The target is a bacterial Activator of Hsp90 ATPase homologue 1/2-like C-terminal domain-containing protein.

Target sequence: MQTIYHDLIINVSREKVFEAVSTPQGLNNWWTLHCKGKPGLNEKYNLYFGEGYDWFASLSKFDENEAIEFSMTDAMEEWLPTSFGFILKQENGDRTSVQFYHKNWNEVSQEFRIASYCWANLLRELKQYLEKGIITPFEDRN

Starting nanobody, numbered sequentially along the chain: EVQLVESGGGLVQAGGSLRLSCVASGITVRNSPLAWYRQPPGNERDWVATILGIFTLSADSVKGRFTVSRDNAKNTLYLQMNSLEPEDTATYYCWDYDREIWGQGTLVTVSS

Modelled complex:
Amino acid sequence: MQTIYHDLIINVSREKVFEAVSTPQGLNNWWTLHCKGKPGLNEKYNLYFGEGYDWFASLSKFDENEAIEFSMTDAMEEWLPTSFGFILKQENGDRTSVQFYHKNWNEVSQEFRIASYCWANLLRELKQYLEKGIITPFEDRN
Amino acid sequence: EVQLVESGGGLVQAGGSLRLSCVASGITVRNSPLAWYRQPPGNERDWVATILGIFTLSADSVKGRFTVSRDNAKNTLYLQMNSLEPEDTATYYCWDYDREIWGQGTLVTVSS
């Protein structure tokens, strides 16, 4: 089993980071085209990325303002066994340490390598959104 | 048998637009890591864009001008090329990473 890891600092409070990675409105500003769901352990999310990519996950970890994990329940085959999540730690001032992971990949495949790079770009866009209010149009995300 | 067939190339004026198609058979574009490459005259093939599921990547030289997409029902990969420049002149190829198969290519000529 293989895991993608990315660490970054986002210069806003962890409450703002948690809202952006947990709520439908938040996810729509940096990742999904349309999202439905509500934050809470075992809650189901619809993660819609356009025609043919109508995905679903459930929250397998939910510690408000501290941690959230999405376990895939309907997605493309390579993603189905995987879970991704965020662990947040408040730093001094309005700074948040963000630990991102995407675990349970079967191998370091082409899919894994592409996903690792795209996640890094998306997380940078999340940082720009939260720190500067910059929203990258959906067609330009990755 | 796996086949990739590109079409949509042609002669276009600088600043213009073209949409390339890559019709696949023997694979499913929905589930396959696929790419567009291009080969300028007298040069090596250069990576243009990759698509896998919800993820797309583009080379810096085409970012913001070219968009890769697919129609899963037609099993077709697309490359929408806008704001074309003479430097975009090349034969454009579809590539299947898993099977290491190229299409035959489609020629794009951008005139000044």
């Amino acid at each position: 089993m293989q895991t993608i890891y990315h660490d970054l600092i986002i210069n806003v409070s962890r409450e703002k980071v948690f809202e952006a990675v947990s709520t439908p409105q938040g996810l729509n500003n940096w990742w999904t085209l349309h999202c439905k769901g509500k934050p809470g352990l075992n809650e189901k999310y619809n993660l819609y990325f356009g025609e043919g990519y109508d995905w679903f996950a459930s929250l397998s970890k939910f510690d408000e303002n501290e941690a959230i994990e999405f376990s895939m329940t309907d997605a493309m085959e390579e993603w189905l066994p995987t879970s991704f999540g965020f662990i947040l730690k408040q730093e001094n001032g309005d700074r948040t340490s963000v630990q991102f992971y995407h675990k349970n990949w079967n191998e370091v495949s082409q899919e894994f390598r592409i996903a690792s790079y795209c996640w890094a770009n998306l997380l940078r866009e999340l940082k720009q959104y939260l720190e500067k209010g910059i929203i990258t149009p959906f067609e330009d995300r990755n | 048998e796996v086949q990739l067939v590109e079409s949509g190339g042609g002669l276009v004026q600088a600043g213009g637009s073209l949409r390339l198609s890559c019709v696949a058979s023997g694979i499913t574009v929905r589930n396959s890591p696929l790419a567009w490459y291009r080969q300028p005259p007298g040069n090596e093939r250069d990576w243009v864009a990759t698509i896998l599921g919800i993820f797309t990547l583009s080379a810096d030289s085409v970012k913001g001008r070219f968009t890769v997409s697919r129609d899963n029902a037609k099993n077709t990969l697309y490359l929408q090329m806008n704001s074309l420049e003479p430097e975009d002149t090349a034969t454009y190829y579809c590539w299947d990473y898993d099977r290491e198969i190229w299409g035959q290519g489609t020629l794009v000529t951008v005139s000044s």

All structures here are computed rather than measured, so every effect on binding is a prediction.

The first candidate carries p.Arg30Tyr in CDR1, where the binder's arginine lies against target Tyr53 and hydrogen-bonds to the backbone of target Gly52. Computed binding goes down. The variant cannot be placed reliably on the target, so its contacts offer no explanation.

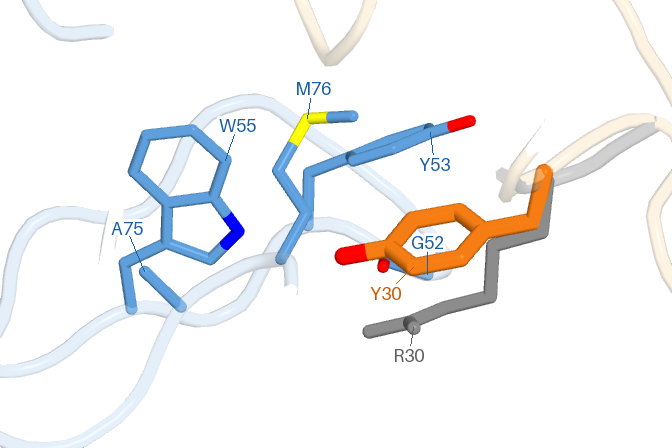
Mutation p.Arg30Tyr laid onto the earlier pose near target Gly52 and Tyr53, with the old side chain gray, the new one orange and target residues blue. Dashes in these pictures mark polar contacts in a single prediction; some don't hold up in repeat predictions, and the text doesn't count them.

Next, p.Phe55Val changes a CDR2 residue nestled among target Trp79, Ile114, Ala115, Cys118 and Trp119. The result is a large predicted loss. No dependable binding arrangement emerges, but valine is probably too short to fill this hydrophobic pocket between helices.

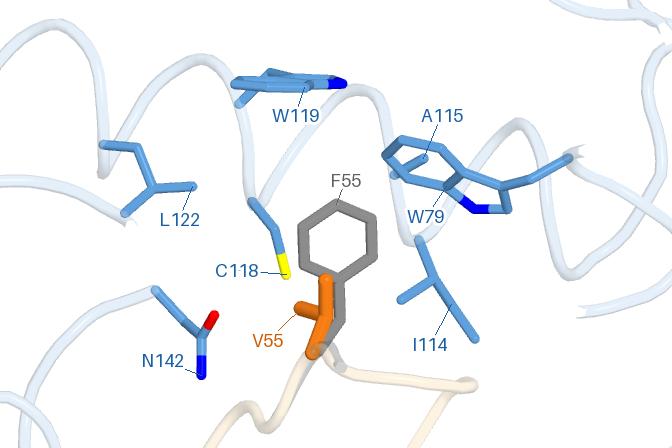
Mutation p.Phe55Val on the earlier pose, with target Trp79, Cys118 and Trp119.

The neighboring binder residue contacts the target's aromatic cluster of Trp31, Phe49, Tyr53, Trp55 and Trp79. With p.Ile54Arg, the nanobody is predicted to bind far worse. Its placement becomes uncertain, plausibly because burying a charge among these rings is costly.

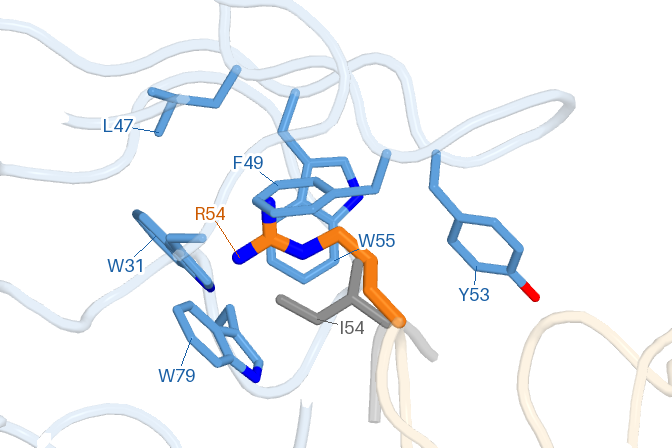
Mutation p.Ile54Arg on the earlier pose, among target Trp31, Phe49 and Trp55.

Candidate p.Gly53Asp + p.Phe55Met alters a CDR2 glycine that grazes target Tyr53 and Met76, along with the phenylalanine in the helical pocket. Computed binding drops sharply, leaving no trustworthy pose. Aspartate may crowd the loop, and methionine may replace a flat ring poorly, but their effects cannot be separated.

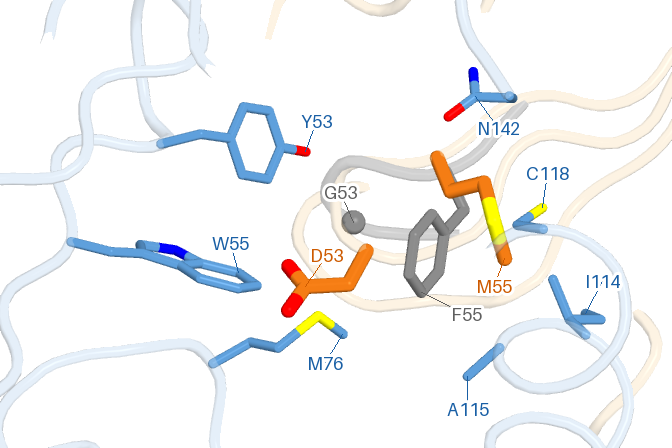
Mutations p.Gly53Asp + p.Phe55Met on the earlier pose, with target Tyr53, Met76 and Cys118.

In p.Phe55Tyr + p.Tyr97Ser, the same pocket-filling ring gains a hydroxyl, while CDR3 gives up a ring resting on target Gln110. The predicted effect is strongly negative. The new contacts are unresolved; a buried hydroxyl, lost CDR3 packing or both could be responsible.

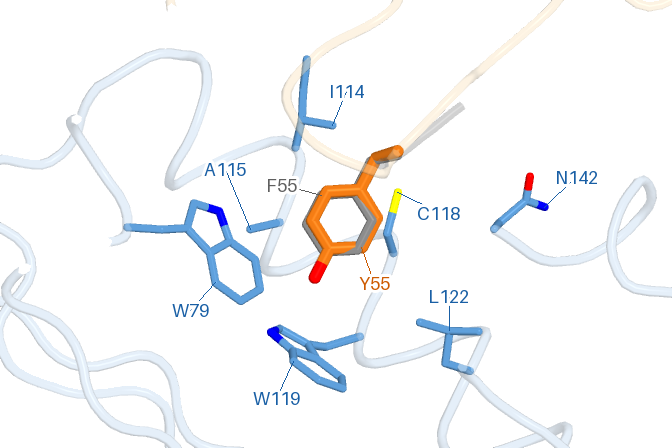
Mutation p.Phe55Tyr beside target Trp79, Ala115 and Trp119.

The CDR2 pair p.Thr50Ile + p.Ile54Leu replaces a threonine touching target Ile114 and the isoleucine in the aromatic cluster. Computed binding is essentially unchanged, and the starting design is retained. The pose shifts: binder Ile50 only brushes target Ile114, while binder Leu54 stays in the cluster, reaches target Met72 and Phe84, and makes a backbone hydrogen bond to target Trp31. Gains elsewhere, including a salt bridge from binder Arg30 to target Asp74, may offset losses such as the hydrogen bond from binder Arg70 to target Tyr53.

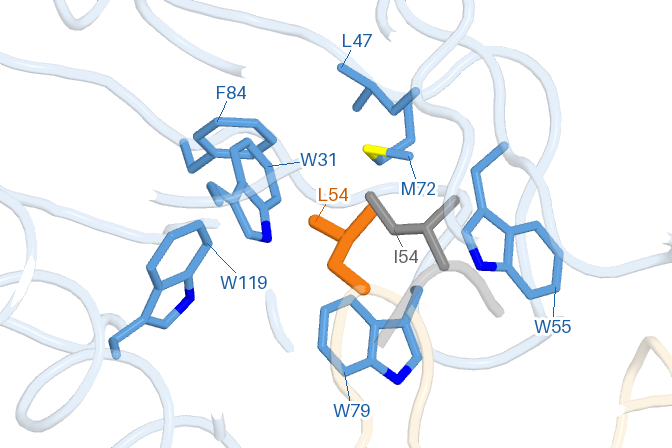
Mutation p.Ile54Leu, with the old binder laid onto the new pose, near target Trp31, Met72 and Phe84.

Mutation p.Leu52Ile reshapes a CDR2 side chain that meets target Met76, Glu111 and Ile114. It is expected to reduce affinity. The modeled placement is unreliable, though branching closer to the backbone may fit this site less well.

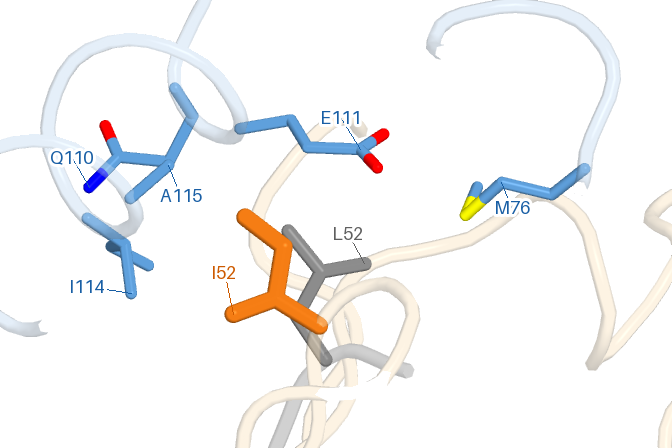
Mutation p.Leu52Ile near target Met76, Glu111 and Ile114.

Candidate p.Arg30Gly + p.Leu57Ser changes the arginine beside target Gly52 and Tyr53 and a CDR2 leucine lying on target Tyr117 and Cys118. A large predicted loss follows, with no settled pose. Serine would cover less of the hydrophobic helix surface, and glycine could loosen CDR1, but neither is tested alone.

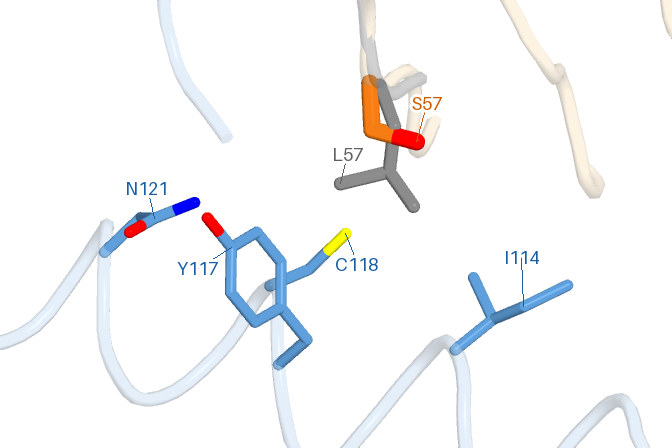
Mutation p.Leu57Ser on the earlier pose, beside target Tyr117 and Cys118.

With p.Leu52Tyr, an aromatic ring replaces the leucine that touches target Met76, Glu111 and Ile114. Computed binding goes up, making this the best design so far. Tyrosine keeps the same partners, so the contacts alone do not explain the gain; its broader face may fit them more snugly.

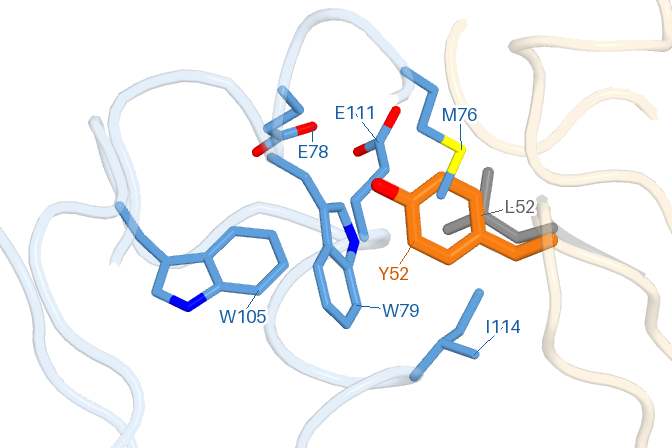
Mutation p.Leu52Tyr among target Met76, Glu78, Glu111 and Ile114.

On that background, p.Gly53Trp puts a bulky side chain where the binder only skims target Tyr53 and Met76. This candidate is predicted to bind much worse and has no well-defined placement. As with the earlier aspartate, there may be too little room, or the loop may need a backbone shape that favors glycine.

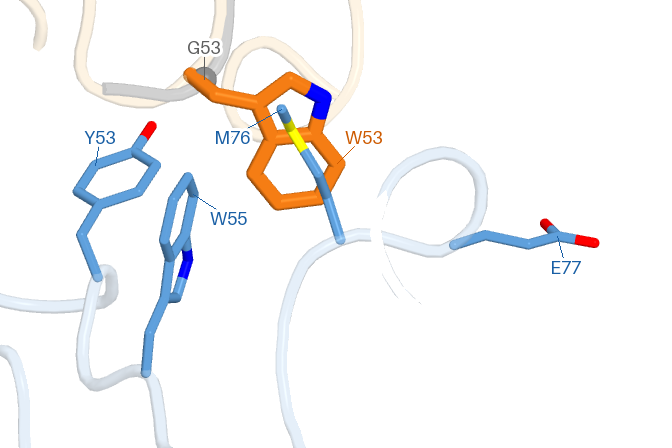
Mutation p.Gly53Trp near target Tyr53, Trp55 and Met76.

In CDR1, p.Pro33Leu replaces a proline in contact with target Glu111. The predicted effect is positive, and the mutation joins p.Leu52Tyr in the best design so far. Leucine spans target Gln110, Glu111 and Ile114, probably covering the helix more fully. Binder Asn31 now touches target Glu77 and hydrogen-bonds to its backbone, while binder Tyr52 trades contact with target Ile114 for a hydrogen bond to target Glu78.

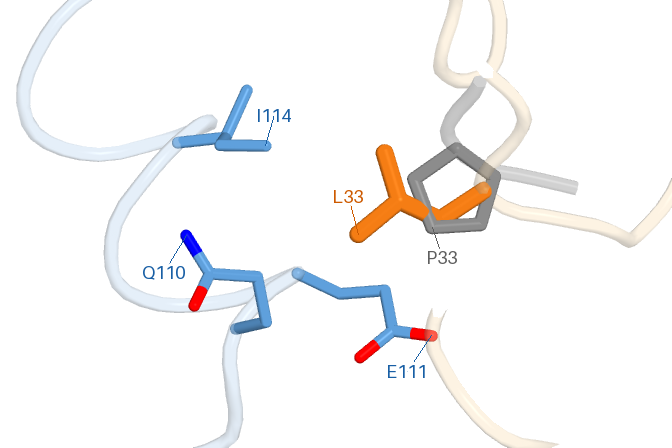
Mutation p.Pro33Leu beside target Gln110, Glu111 and Ile114.

Candidate p.Arg30Glu + p.Leu57Ile reverses the charge of an arginine that now forms a salt bridge with target Asp74, and reshapes the leucine on target Tyr117 and Cys118. Computed binding falls steeply. Without a credible pose, the cost cannot be divided between the charge reversal and the altered branching.

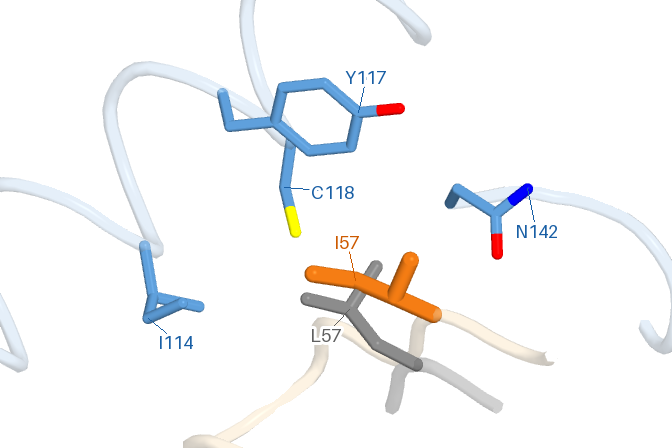
Mutation p.Leu57Ile near target Tyr117 and Cys118.

The CDR3 mutation p.Asp98Arg replaces an aspartate sitting close to the like-charged target Glu111. The outcome is a predicted loss, although the arginine forms salt bridges with target Glu107 and Glu111. Binder Asn31 loses its packing against target Glu77, but the contacts do not clearly account for the result. New salt bridges alone do not guarantee improvement.

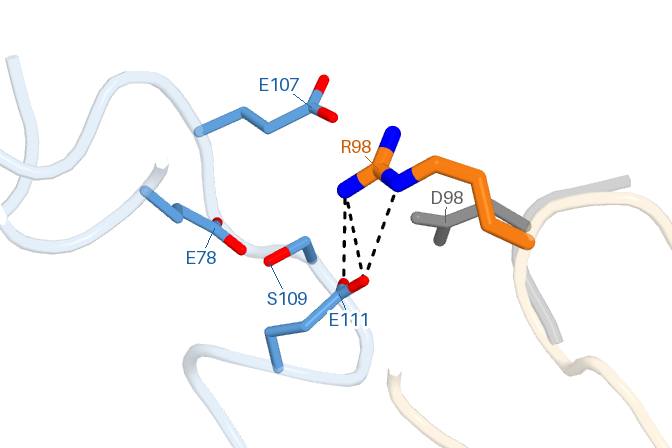
Mutation p.Asp98Arg near target Glu107 and Glu111.

The combination p.Leu33Pro + p.Leu57Asp restores proline where leucine covers target Gln110, Glu111 and Ile114, and puts an acid where leucine meets target Tyr117 and Cys118. It is expected to reduce affinity greatly. The bound geometry is uncertain, but the reversion undoes an earlier gain, and aspartate probably suits the nonpolar patch poorly.

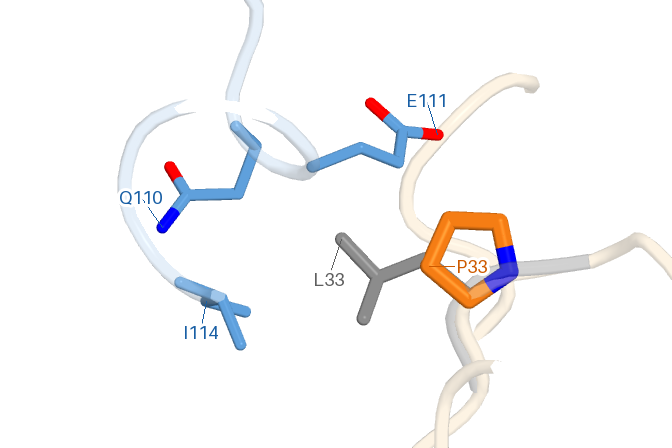
Mutation p.Leu33Pro on the earlier pose, with target Gln110, Glu111 and Ile114.

Candidate p.Arg30Glu + p.Asp98Arg reverses two binder charges, the arginine paired with target Asp74 and the aspartate near target Glu111. Together they are expected to enhance affinity, and both enter the best design so far. Binder Arg98 bridges to target Glu107 and Glu111, binder Glu30 makes only glancing contact with target Met76, and binder Tyr52 loses a hydrogen bond to target Trp79. Since p.Asp98Arg alone is unfavorable, p.Arg30Glu evidently helps in its presence. The contacts do not show why, though overall charge balance may matter.

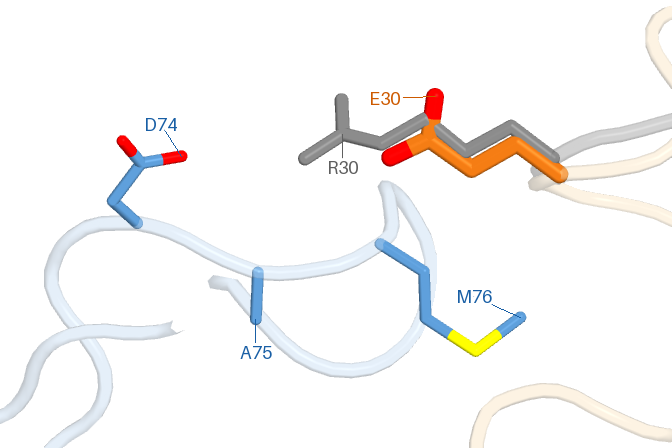
Mutation p.Arg30Glu near target Asp74, Ala75 and Met76.

In p.Ile54Val + p.Phe55Val, valines replace the isoleucine in the aromatic cluster and the phenylalanine now contacting target Trp79, Ala115, Cys118, Trp119 and Asn142. The predicted loss is large, and no convincing complex forms in the model. The smaller residues likely leave hydrophobic space unfilled, consistent with p.Phe55Val alone.

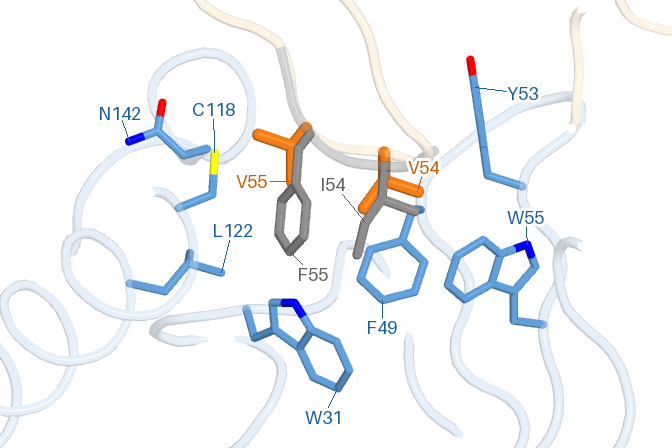
Mutations p.Ile54Val + p.Phe55Val on the earlier pose, with target Trp31, Phe49 and Cys118.

Candidate p.Leu57Tyr + p.Arg98Lys changes the leucine on target Tyr117 and Cys118 and the arginine paired with target Glu107 and Glu111. Computed binding goes down markedly. The tyrosine retains only target Tyr117, and the lysine finds no stable partner despite keeping the charge. Either change could contribute, through a poorer fit on the helix or the loss of arginine's broad hydrogen-bonding group.

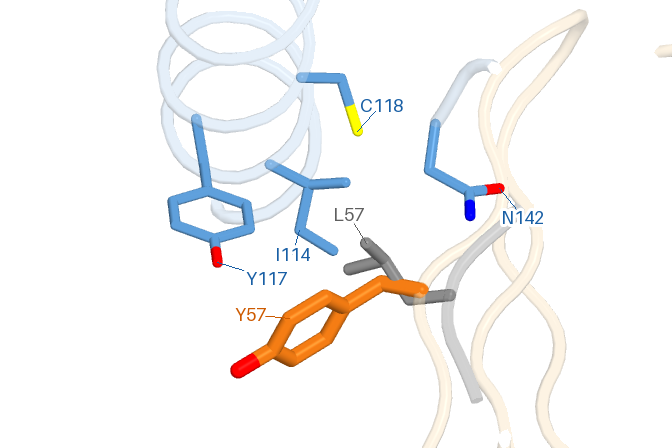
Mutation p.Leu57Tyr beside target Tyr117 and Cys118.

The best design overall carries p.Arg30Glu + p.Pro33Leu + p.Leu52Tyr + p.Asp98Arg. It is predicted to bind far better than the starting nanobody, and its interface is modeled with confidence.

Final sequence: EVQLVESGGGLVQAGGSLRLSCVASGITVENSLLAWYRQPPGNERDWVATIYGIFTLSADSVKGRFTVSRDNAKNTLYLQMNSLEPEDTATYYCWDYRREIWGQGTLVTVSS

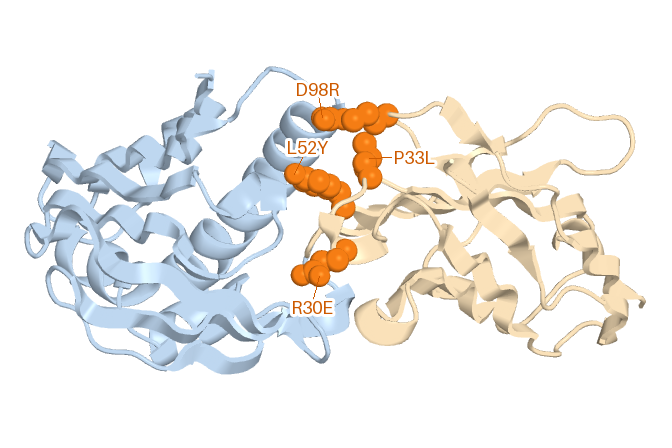
The whole final complex, with the target pale blue, the binder pale orange and side chains that differ from the start as orange spheres.

Against this target, the predictions favor a hydrophobic core supplied by CDR2. Binder Ile54 occupies the aromatic cluster, where leucine is also tolerated alongside p.Thr50Ile. Binder Phe55 fills the helical pocket, and binder Leu57 covers target Tyr117 and Cys118. Binder position 53 appears best left as glycine.

Around this core, the predictions favor leucine at binder position 33, lying along the helix that carries target Ile114, and tyrosine at position 52, combining packing with a hydrogen bond to target Glu78. In the final model, binder Asn31 and framework residues Arg70 and Asn72 add hydrogen bonds, while binder Tyr97 rests on target Gln110. Arginine at binder position 98 complements target Glu107 and Glu111, but yields a predicted gain only together with glutamate at position 30, so charge changes are best judged in combination.

The changes to avoid in the binder, according to the predictions, are shrinking Phe55, burying a charge at position 54, adding bulk at position 53 and placing isoleucine at position 52. Replacing Leu57 also calls for caution: every candidate that does so is predicted to bind far worse, although each carries a second mutation.